# Nanobody design against a bacterial PIN-family toxin

The target was a putative toxin-antitoxin system toxin component of the PIN family, from bacteria.

Target sequence: MKKKLKKQGNSKIVKVVIDTNVLVSGLLTPNGNSAKIISLLLNEKIKILYDNRILEEYKEVLSRDRFGFNYEYIDALIEFIKQDGIFILAEPIADRIKDENDKKFLEVARSGDAKYLITGNKAHFPEEKIIVNPTGFLESL

Starting nanobody, numbered sequentially along the chain: QVQLQESGGGLVQAGGSLRLSCAASGSISNLRLMGWYRQAPGKQREFVAISWEPYTKYAGSVKGRFTISRDNAKNTVYLQMNSLEPEDTAVYYCNVFYGGTDYWGQGTQVTVSA

A model of the two together, with the target as the first chain:
């Protein structure tokens, strides 16, 4: 899919990493803060950083039967991220975190110099100023 | 609950055009995810187009001929269908994805004669 709009002016677009639970919440709760973040992404007001591990987790989690999400919308979101987002070759981190699978988000955030890692579950990550929940992210704008 | 009302189907000659409409109502606000699907006799329902504003996506078989658009003030999505072919004959269904749930209209028949 081609982008419909070109970025204009000299604005510095905020680069973010988005934890999968934020995408899940945004699809489940259409007027919530996570849904607003997805809207910002689709309107090219923020740039998402990703790698292949993150994309594969997005596909896997969003496709789970218990959510009942429509595959066409999941495919659309993944294709938009691939076309508009920034692919990062992430370096491993030594940090100890509760869930090893969450390391990839922090690795991409650090390697890509993300301003924020947006997560519904801050407790799974080290205490850092870049780690914010959806409410905290929206308040930073 | 979301309620969907479709209109605009009918009989048209090959090469002609039709415009389908689908108005959404109910306990909704800020609809973002709307689309069109179709089902020909004896076939499974298939994807035609979605709008996740400003993003749109089309099935390969209709790209360039069909255009999805919307009027957010009316919570209405449209499907402009040009250069229609007999293979486009189907019942066309409006879809809204809202609150983690798919909502579907009752369908409108489109018949394209040779």
């Amino acid at each position: 899919m081609k982008k419909k709009l070109k970025k204009q002016g000299n604005s510095k677009i905020v680069k973010v990493v988005i934890d999968t639970n934020v995408l899940v919440s945004g699809l489940l709760t259409p007027n919530g803060n996570s849904a607003k973040i997805i809207s910002l992404l689709l309107n090219e007001k923020i740039k998402i950083l990703y790698d292949n591990r993150i994309l594969e987790e997005y596909k896997e989690v969003l496709s789970r039967d218990r959510f009942g999400f429509n595959y066409e919308y999941i495919d659309a979101l993944i294709e938009f991220i691939k076309q508009d987002g920034i692919f990062i070759l992430a370096e491993p981190i030594a940090d100890r975190i509760k869930d090893e699978n969450d390391k990839k988000f922090l690795e991409v955030a650090r390697s890509g110099d993300a301003k924020y890692l947006i997560t519904g579950n801050k407790a799974h990550f080290p205490e850092e100023k870049i780690i914010v929940n959806p409410t905290g992210f929206l308040e930073s704008l | 609950q979301v309620q969907l009302q479709e209109s605009g189907g009918g009989l048209v000659q090959a090469g002609g055009s039709l415009r389908l409409s689908c108005a959404a109502s109910g306990s909704i606000s800020n609809l973002r995810l709307m689309g069109w699907y179709r089902q020909a006799p004896g076939k499974q329902r298939e994807f035609v187009a979605i709008s996740w504003e400003p993003y749109t996506k089309y099935a390969g078989s209709v790209k360039g001929r069909f255009t999805i658009s919307r009027d957010n003030a009316k919570n209405t999505v449209y499907l402009q269908m040009n250069s229609l072919e007999p293979e486009d004959t189907a019942v066309y269904y409006c879809n809204v994805f809202y609150g983690g749930t798919d909502y579907w209209g009752q369908g409108t028949q489109v018949t394209v004669s040779a």

All structures here were computed, so every effect on binding is a prediction rather than a measurement.

## The binder's aromatic contacts

The first trial, Phe97Lys in the binder's CDR3, was expected to give a much weaker binder than the starting design. Phe97 had packed against the target's Leu27, Phe69, Asn70 and Tyr73, while the lysine variant could not be placed reliably. A flexible, charged side chain was probably a poor substitute for a ring among these largely nonpolar neighbours.

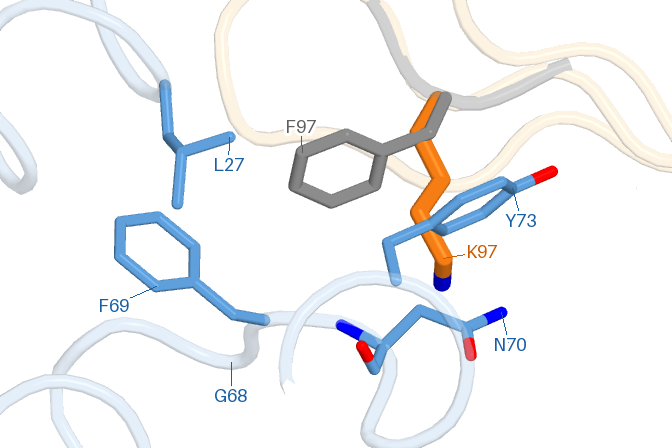
Phe97Lys overlaid on the earlier pose near the target's Leu27, Phe69, Asn70 and Tyr73, with the old side chain gray, the new one orange and target residues blue. The close-ups each come from a single predicted structure, whose polar contacts are dashed; only those that persist from model to model count as bonds in the text.

Trp52Glu, in CDR2, was also expected to be a much weaker binder. The tryptophan had covered a hydrophobic patch formed by the target's Leu27, Ile38, Leu42, Tyr73 and Leu77. With glutamate, no convincing complex emerged, plausibly because burying a carboxylate there would cost it its water and offer little in return.

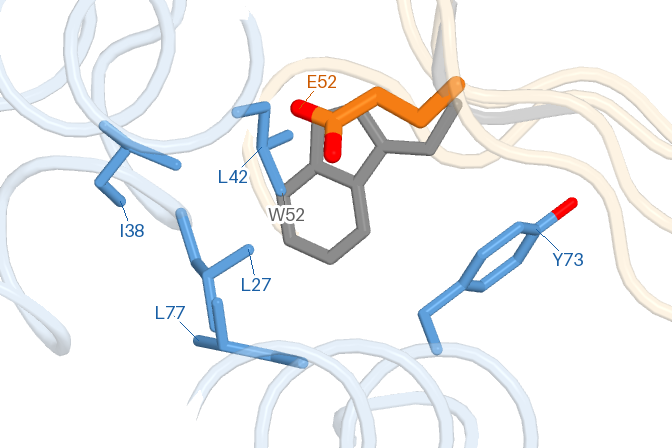
Trp52Glu overlaid on the earlier pose, with the target's Leu27, Ile38, Leu42, Tyr73 and Leu77.

## CDR1 and nearby contacts

With Leu33Met, the nanobody was expected to be a much stronger binder. Leu33 had packed only against the target's Tyr73, whereas methionine kept that contact and reached Leu27 too. Its longer, unbranched chain seemed to fill more of the hydrophobic surface. This became the best design so far.

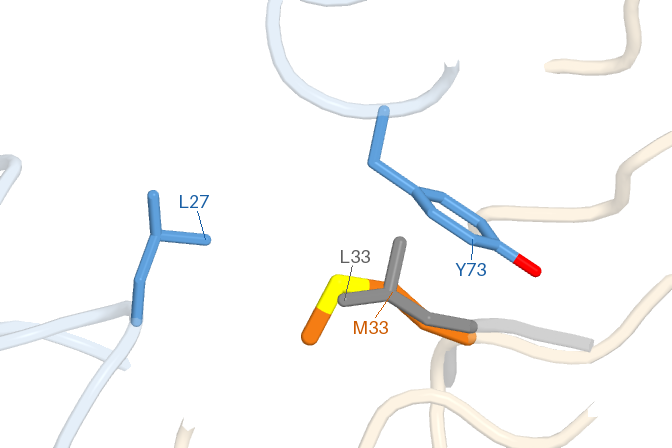
Leu33Met beside the target's Leu27 and Tyr73.

Adding Gly35Pro was expected to make a much weaker binder. The binder's Gly35 had only grazed the target's Tyr73, yet the proline variant had no dependable pose. Proline adds bulk, restricts the backbone and removes an amide hydrogen, any of which could have disturbed this strand.

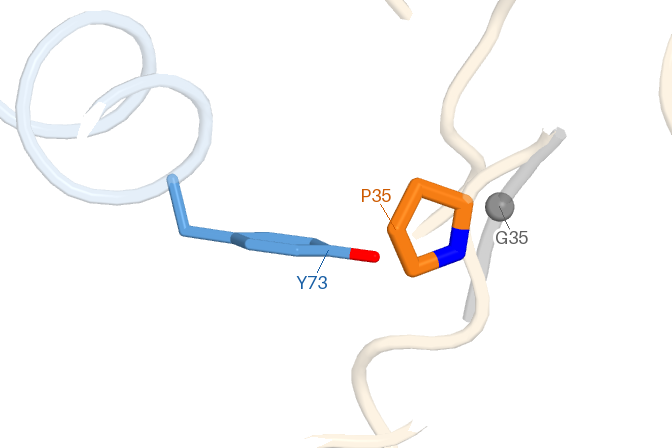
Gly35Pro overlaid on the earlier pose next to the target's Tyr73.

Asn30Tyr gave what was expected to be a much weaker binder than the best design so far. The binder's Asn30 had packed against and hydrogen-bonded to the target's Asn31, while tyrosine lay against Ser39 instead. The new packing apparently did not repay the loss of a compact polar contact.

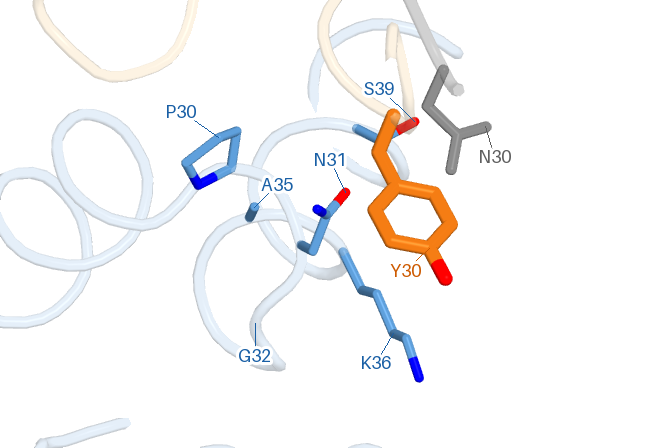
Asn30Tyr, with the old binder overlaid on the new pose, near the target's Pro30, Asn31 and Ser39.

The paired changes Ser29Ala + Phe97Asn were expected to produce a much weaker binder. Ala29 lacked serine's hydrogen bond to the target's Asn31, and Asn97 kept Asn70 and Tyr73 but lost Phe69. Elsewhere, the binder's Asn30 lost its bond to Asn31, Trp52 left Ile38, and the backbone bonds to Tyr73 rearranged. This trial alone could not divide the cost between the changes.

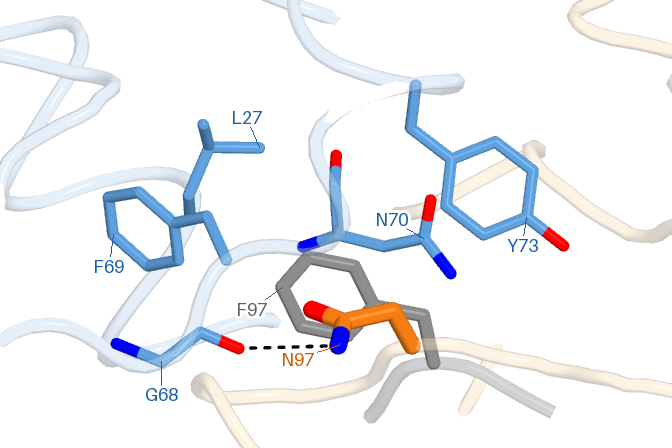
Phe97Asn near the target's Leu27, Phe69, Asn70 and Tyr73.

Ser29Ala by itself was expected to yield a stronger binder. Alanine gave up the hydrogen bond to the target's Asn31 and only brushed Pro30 and Asn31, so the contacts did not explain the gain. The result did point to Phe97Asn as the liability in the previous pair. Ala29 joined Met33 in the best design so far.

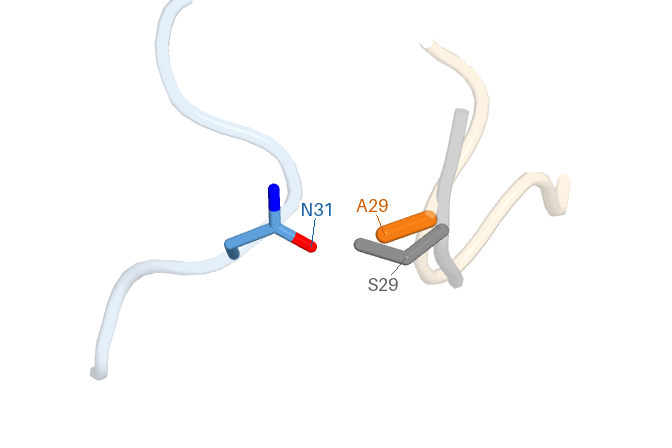
Ser29Ala beside the target's Asn31.

## CDR2 and the target's helices

The Trp52Leu variant was expected to be a much weaker binder. Leucine kept the target's Tyr73 and Leu77 and picked up Ala76, but lost Leu27, Ile38 and Leu42. The binder's Arg32 also lost its hydrogen bond to the backbone of the target's Pro30. In this setting, the smaller side chain seemed to leave too much of the patch uncovered.

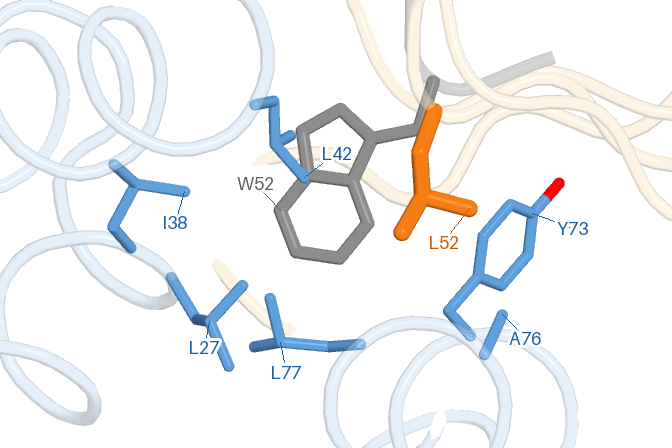
Trp52Leu among the target's Leu27, Ile38, Leu42, Tyr73, Ala76 and Leu77.

For Ile50Val + Pro54Gly, the expectation was a weaker binder. Valine retained the target's Tyr73 but no longer reached Glu72, and glycine kept just a trace of proline's packing on Leu42 and Asn43. The binder's Arg32 and Glu53 gained hydrogen bonds to the target's Ser39, apparently without making up the difference. Both changes removed packing surface, and either could have been responsible.

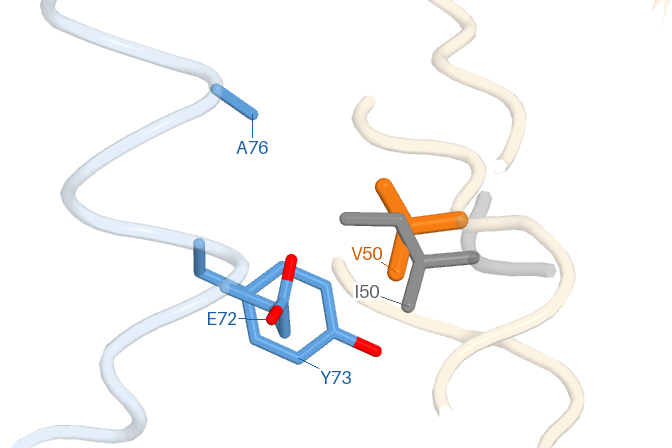
Ile50Val near the target's Glu72, Tyr73 and Ala76.

Met33Arg + Trp52Leu was expected to be a much weaker binder. Met33 and Trp52 had both contacted the target's Leu27 and Tyr73, and no trustworthy pose was found once they were replaced. Arginine's charge probably suited that surface poorly, but Trp52Leu had already been costly alone, so the arginine's share remained unknown.

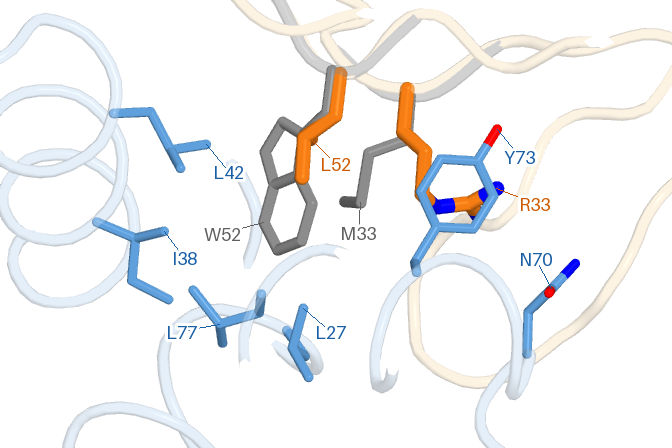
Met33Arg + Trp52Leu overlaid on the earlier pose, with the target's Leu27, Ile38, Leu42, Tyr73 and Leu77.

Arg32Ile + Trp52Leu was expected to be a stronger binder. Ile32 traded arginine's bond to the target's Pro30 backbone for light contact with Ile38 and Ser39, while Leu52 packed against Leu42, Tyr73, Ala76 and Leu77. The binder's Asn30 moved its hydrogen bond from Asn31 to the Pro30 backbone, Ala29 settled against Asn31, and Glu53 gained Leu42.

Set against Trp52Leu alone, this suggested that Ile32 made leucine workable, perhaps by letting the two loops sit differently on the target. Arg32Ile was never tested alone, so it was unclear whether leucine itself added anything. Both changes entered the best design so far.

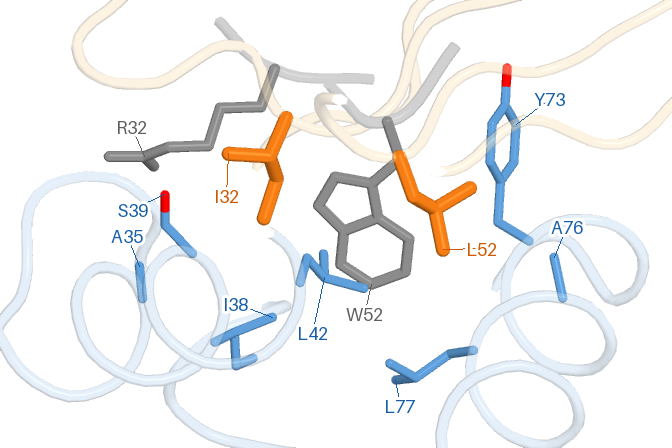
Arg32Ile + Trp52Leu against the target's Ile38, Ser39, Leu42, Tyr73, Ala76 and Leu77.

## CDR3 and the rim of the interface

On this background, Phe97Asn was expected to give a weaker binder. Asparagine kept the target's Asn70 and Tyr73 and hydrogen-bonded to the Gly68 backbone, but again lost Phe69. The binder's Tyr37 gained a bond to Glu72, while Gly100 lost its backbone bond to Leu27 and Glu53 lost its packing on Leu42 and bond to Asn43. The new polar contacts seemed a poor trade for the ring's packing.

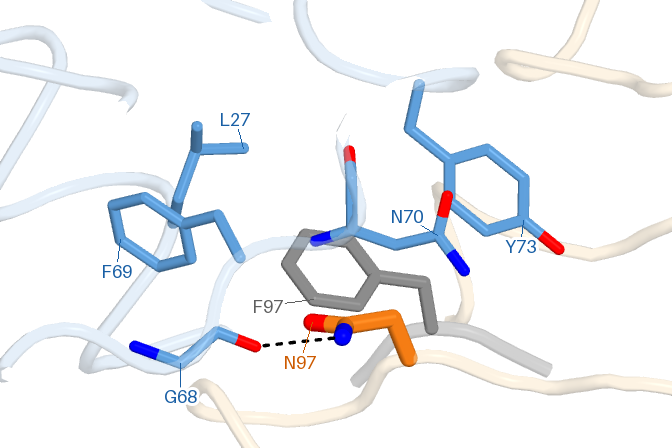
Phe97Asn near the target's Gly68, Phe69, Asn70 and Tyr73.

Thr101Val was expected to leave binding about the same. Neither side chain at this CDR3 position made lasting contact with the target, which probably explained why replacing a hydroxyl with a methyl mattered so little. Thr101 was kept.

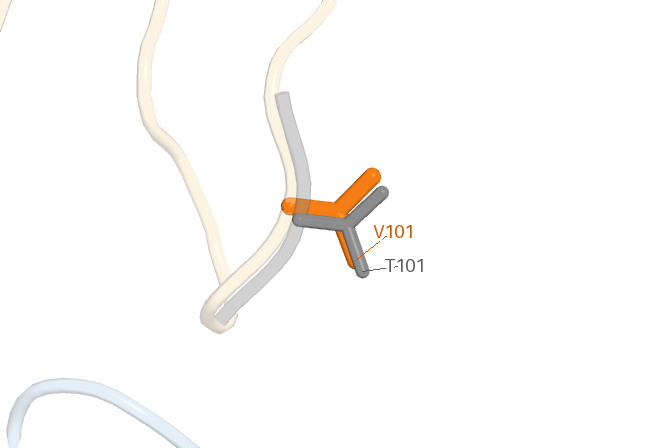
Thr101Val, with no target residue close enough to be drawn.

With Pro54Ala, in CDR2, the design was expected to be neither a stronger nor a weaker binder. Alanine kept proline's packing on the target's Asn43 and added a backbone hydrogen bond to it, but the binder's Glu53 lost its own bond to that residue. The binder's Asn30 switched from the Pro30 backbone to Ser39, and Ile32 and Glu53 gained packing on Ile38 and Ser39, respectively. These exchanges appeared to cancel, and Pro54 stayed.

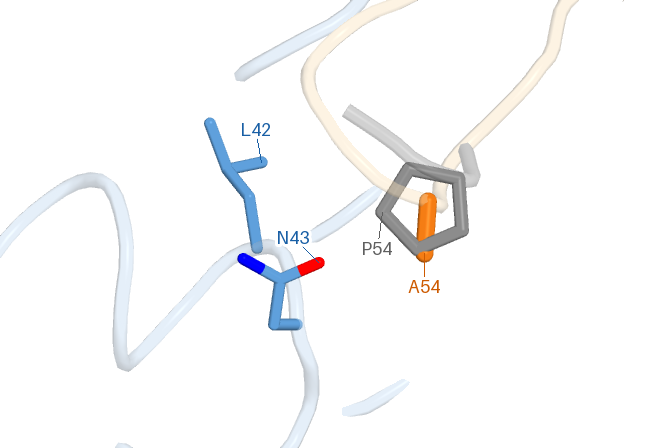
Pro54Ala beside the target's Leu42 and Asn43.

A weaker binder was expected from Asp102Glu, in CDR3. Both acids packed against and hydrogen-bonded to the target's Asn70, but with glutamate the binder's Phe97 lost Asn70 and Leu52 lost Tyr73. The extra methylene may have nudged the interface out of its best fit, despite new contacts from Tyr55 to the target's Glu79 and from the Asn95 backbone to Tyr73.

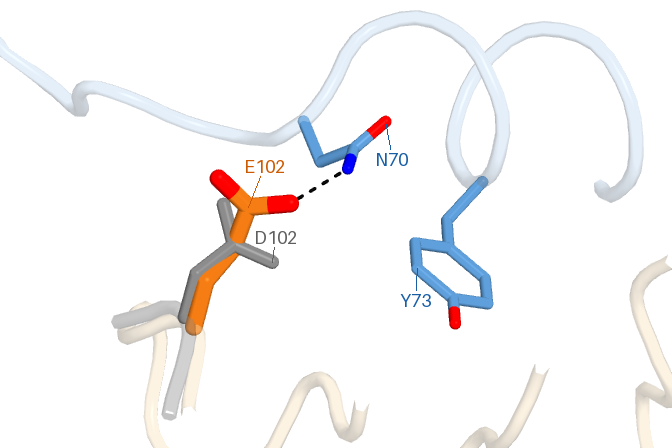
Asp102Glu near the target's Asn70 and Tyr73.

Phe97Tyr was expected to be a much weaker binder than the best design so far. Tyrosine packed against the same target residues as phenylalanine (Phe69, Asn70 and Tyr73), so its own contacts did not account for the drop. Elsewhere, the binder's Ala29 lost Asn31, Asn30 lost its bond to the Pro30 backbone, and Leu52 lost Tyr73. The added hydroxyl may have lacked room or a partner and shifted the whole binder.

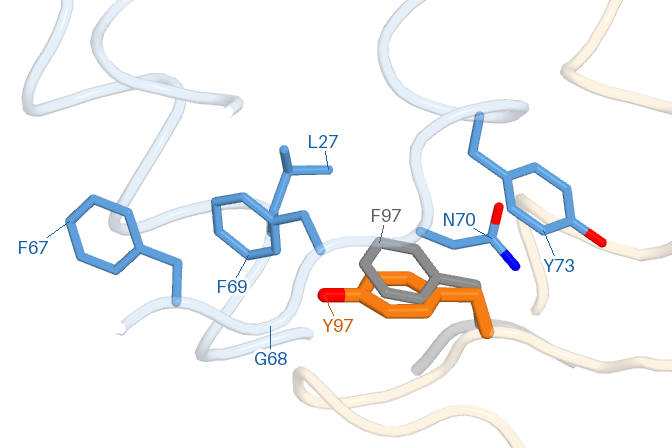
Phe97Tyr among the target's Leu27, Phe67, Gly68, Phe69, Asn70 and Tyr73.

## What this target wants from a binder

The best design overall carried Ser29Ala + Arg32Ile + Leu33Met + Trp52Leu. It was expected to be a much stronger binder than the starting design, and its interface was modelled with confidence.

Final sequence: QVQLQESGGGLVQAGGSLRLSCAASGSIANLIMMGWYRQAPGKQREFVAISLEPYTKYAGSVKGRFTISRDNAKNTVYLQMNSLEPEDTAVYYCNVFYGGTDYWGQGTQVTVSA

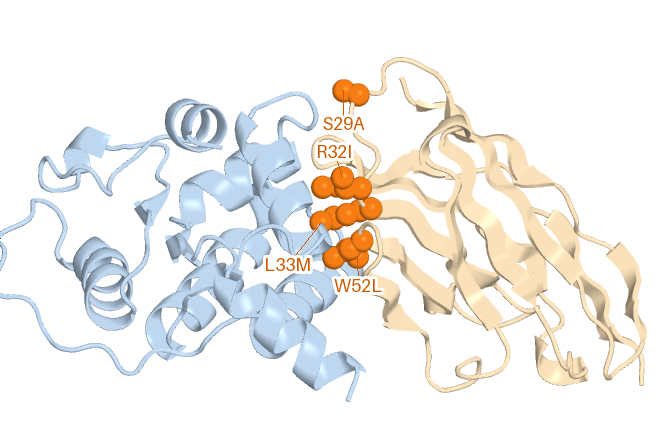
The final complex, with the target pale blue, the binder pale orange and the side chains that differ from the start shown as orange spheres.

The predictions favored a nonpolar core around the target's Tyr73. That meant phenylalanine at binder position 97 against Phe69, methionine at 33 reaching Leu27, and a hydrophobic side chain at 52 against Leu42 and Leu77. Tryptophan served at 52 alongside Arg32, whereas leucine was favored only together with Ile32. The binder's Ile50 and Tyr55 extended the packing to the target's Ala76 and Phe80.

Polar contacts held that core in the final model. The binder's Asn95 and the backbones of Met34 and Gly35 hydrogen-bonded to the target's Tyr73, Tyr37 and Asp102 to Asn70, and the Gly100 backbone to Leu27. The binder's Lys57 formed a salt bridge with Glu72. At the rim, the predictions favored Ala29 and Asn30 beside the target's Pro30 and Asn31, and tolerated alanine at binder position 54 and valine at 101.

They argued against charge at binder positions 52 and 97, and against even an added hydroxyl or a polar amide at 97. Proline at 35, tyrosine at 30, the longer acid at 102 and shrinking 50 and 54 together were also disfavored.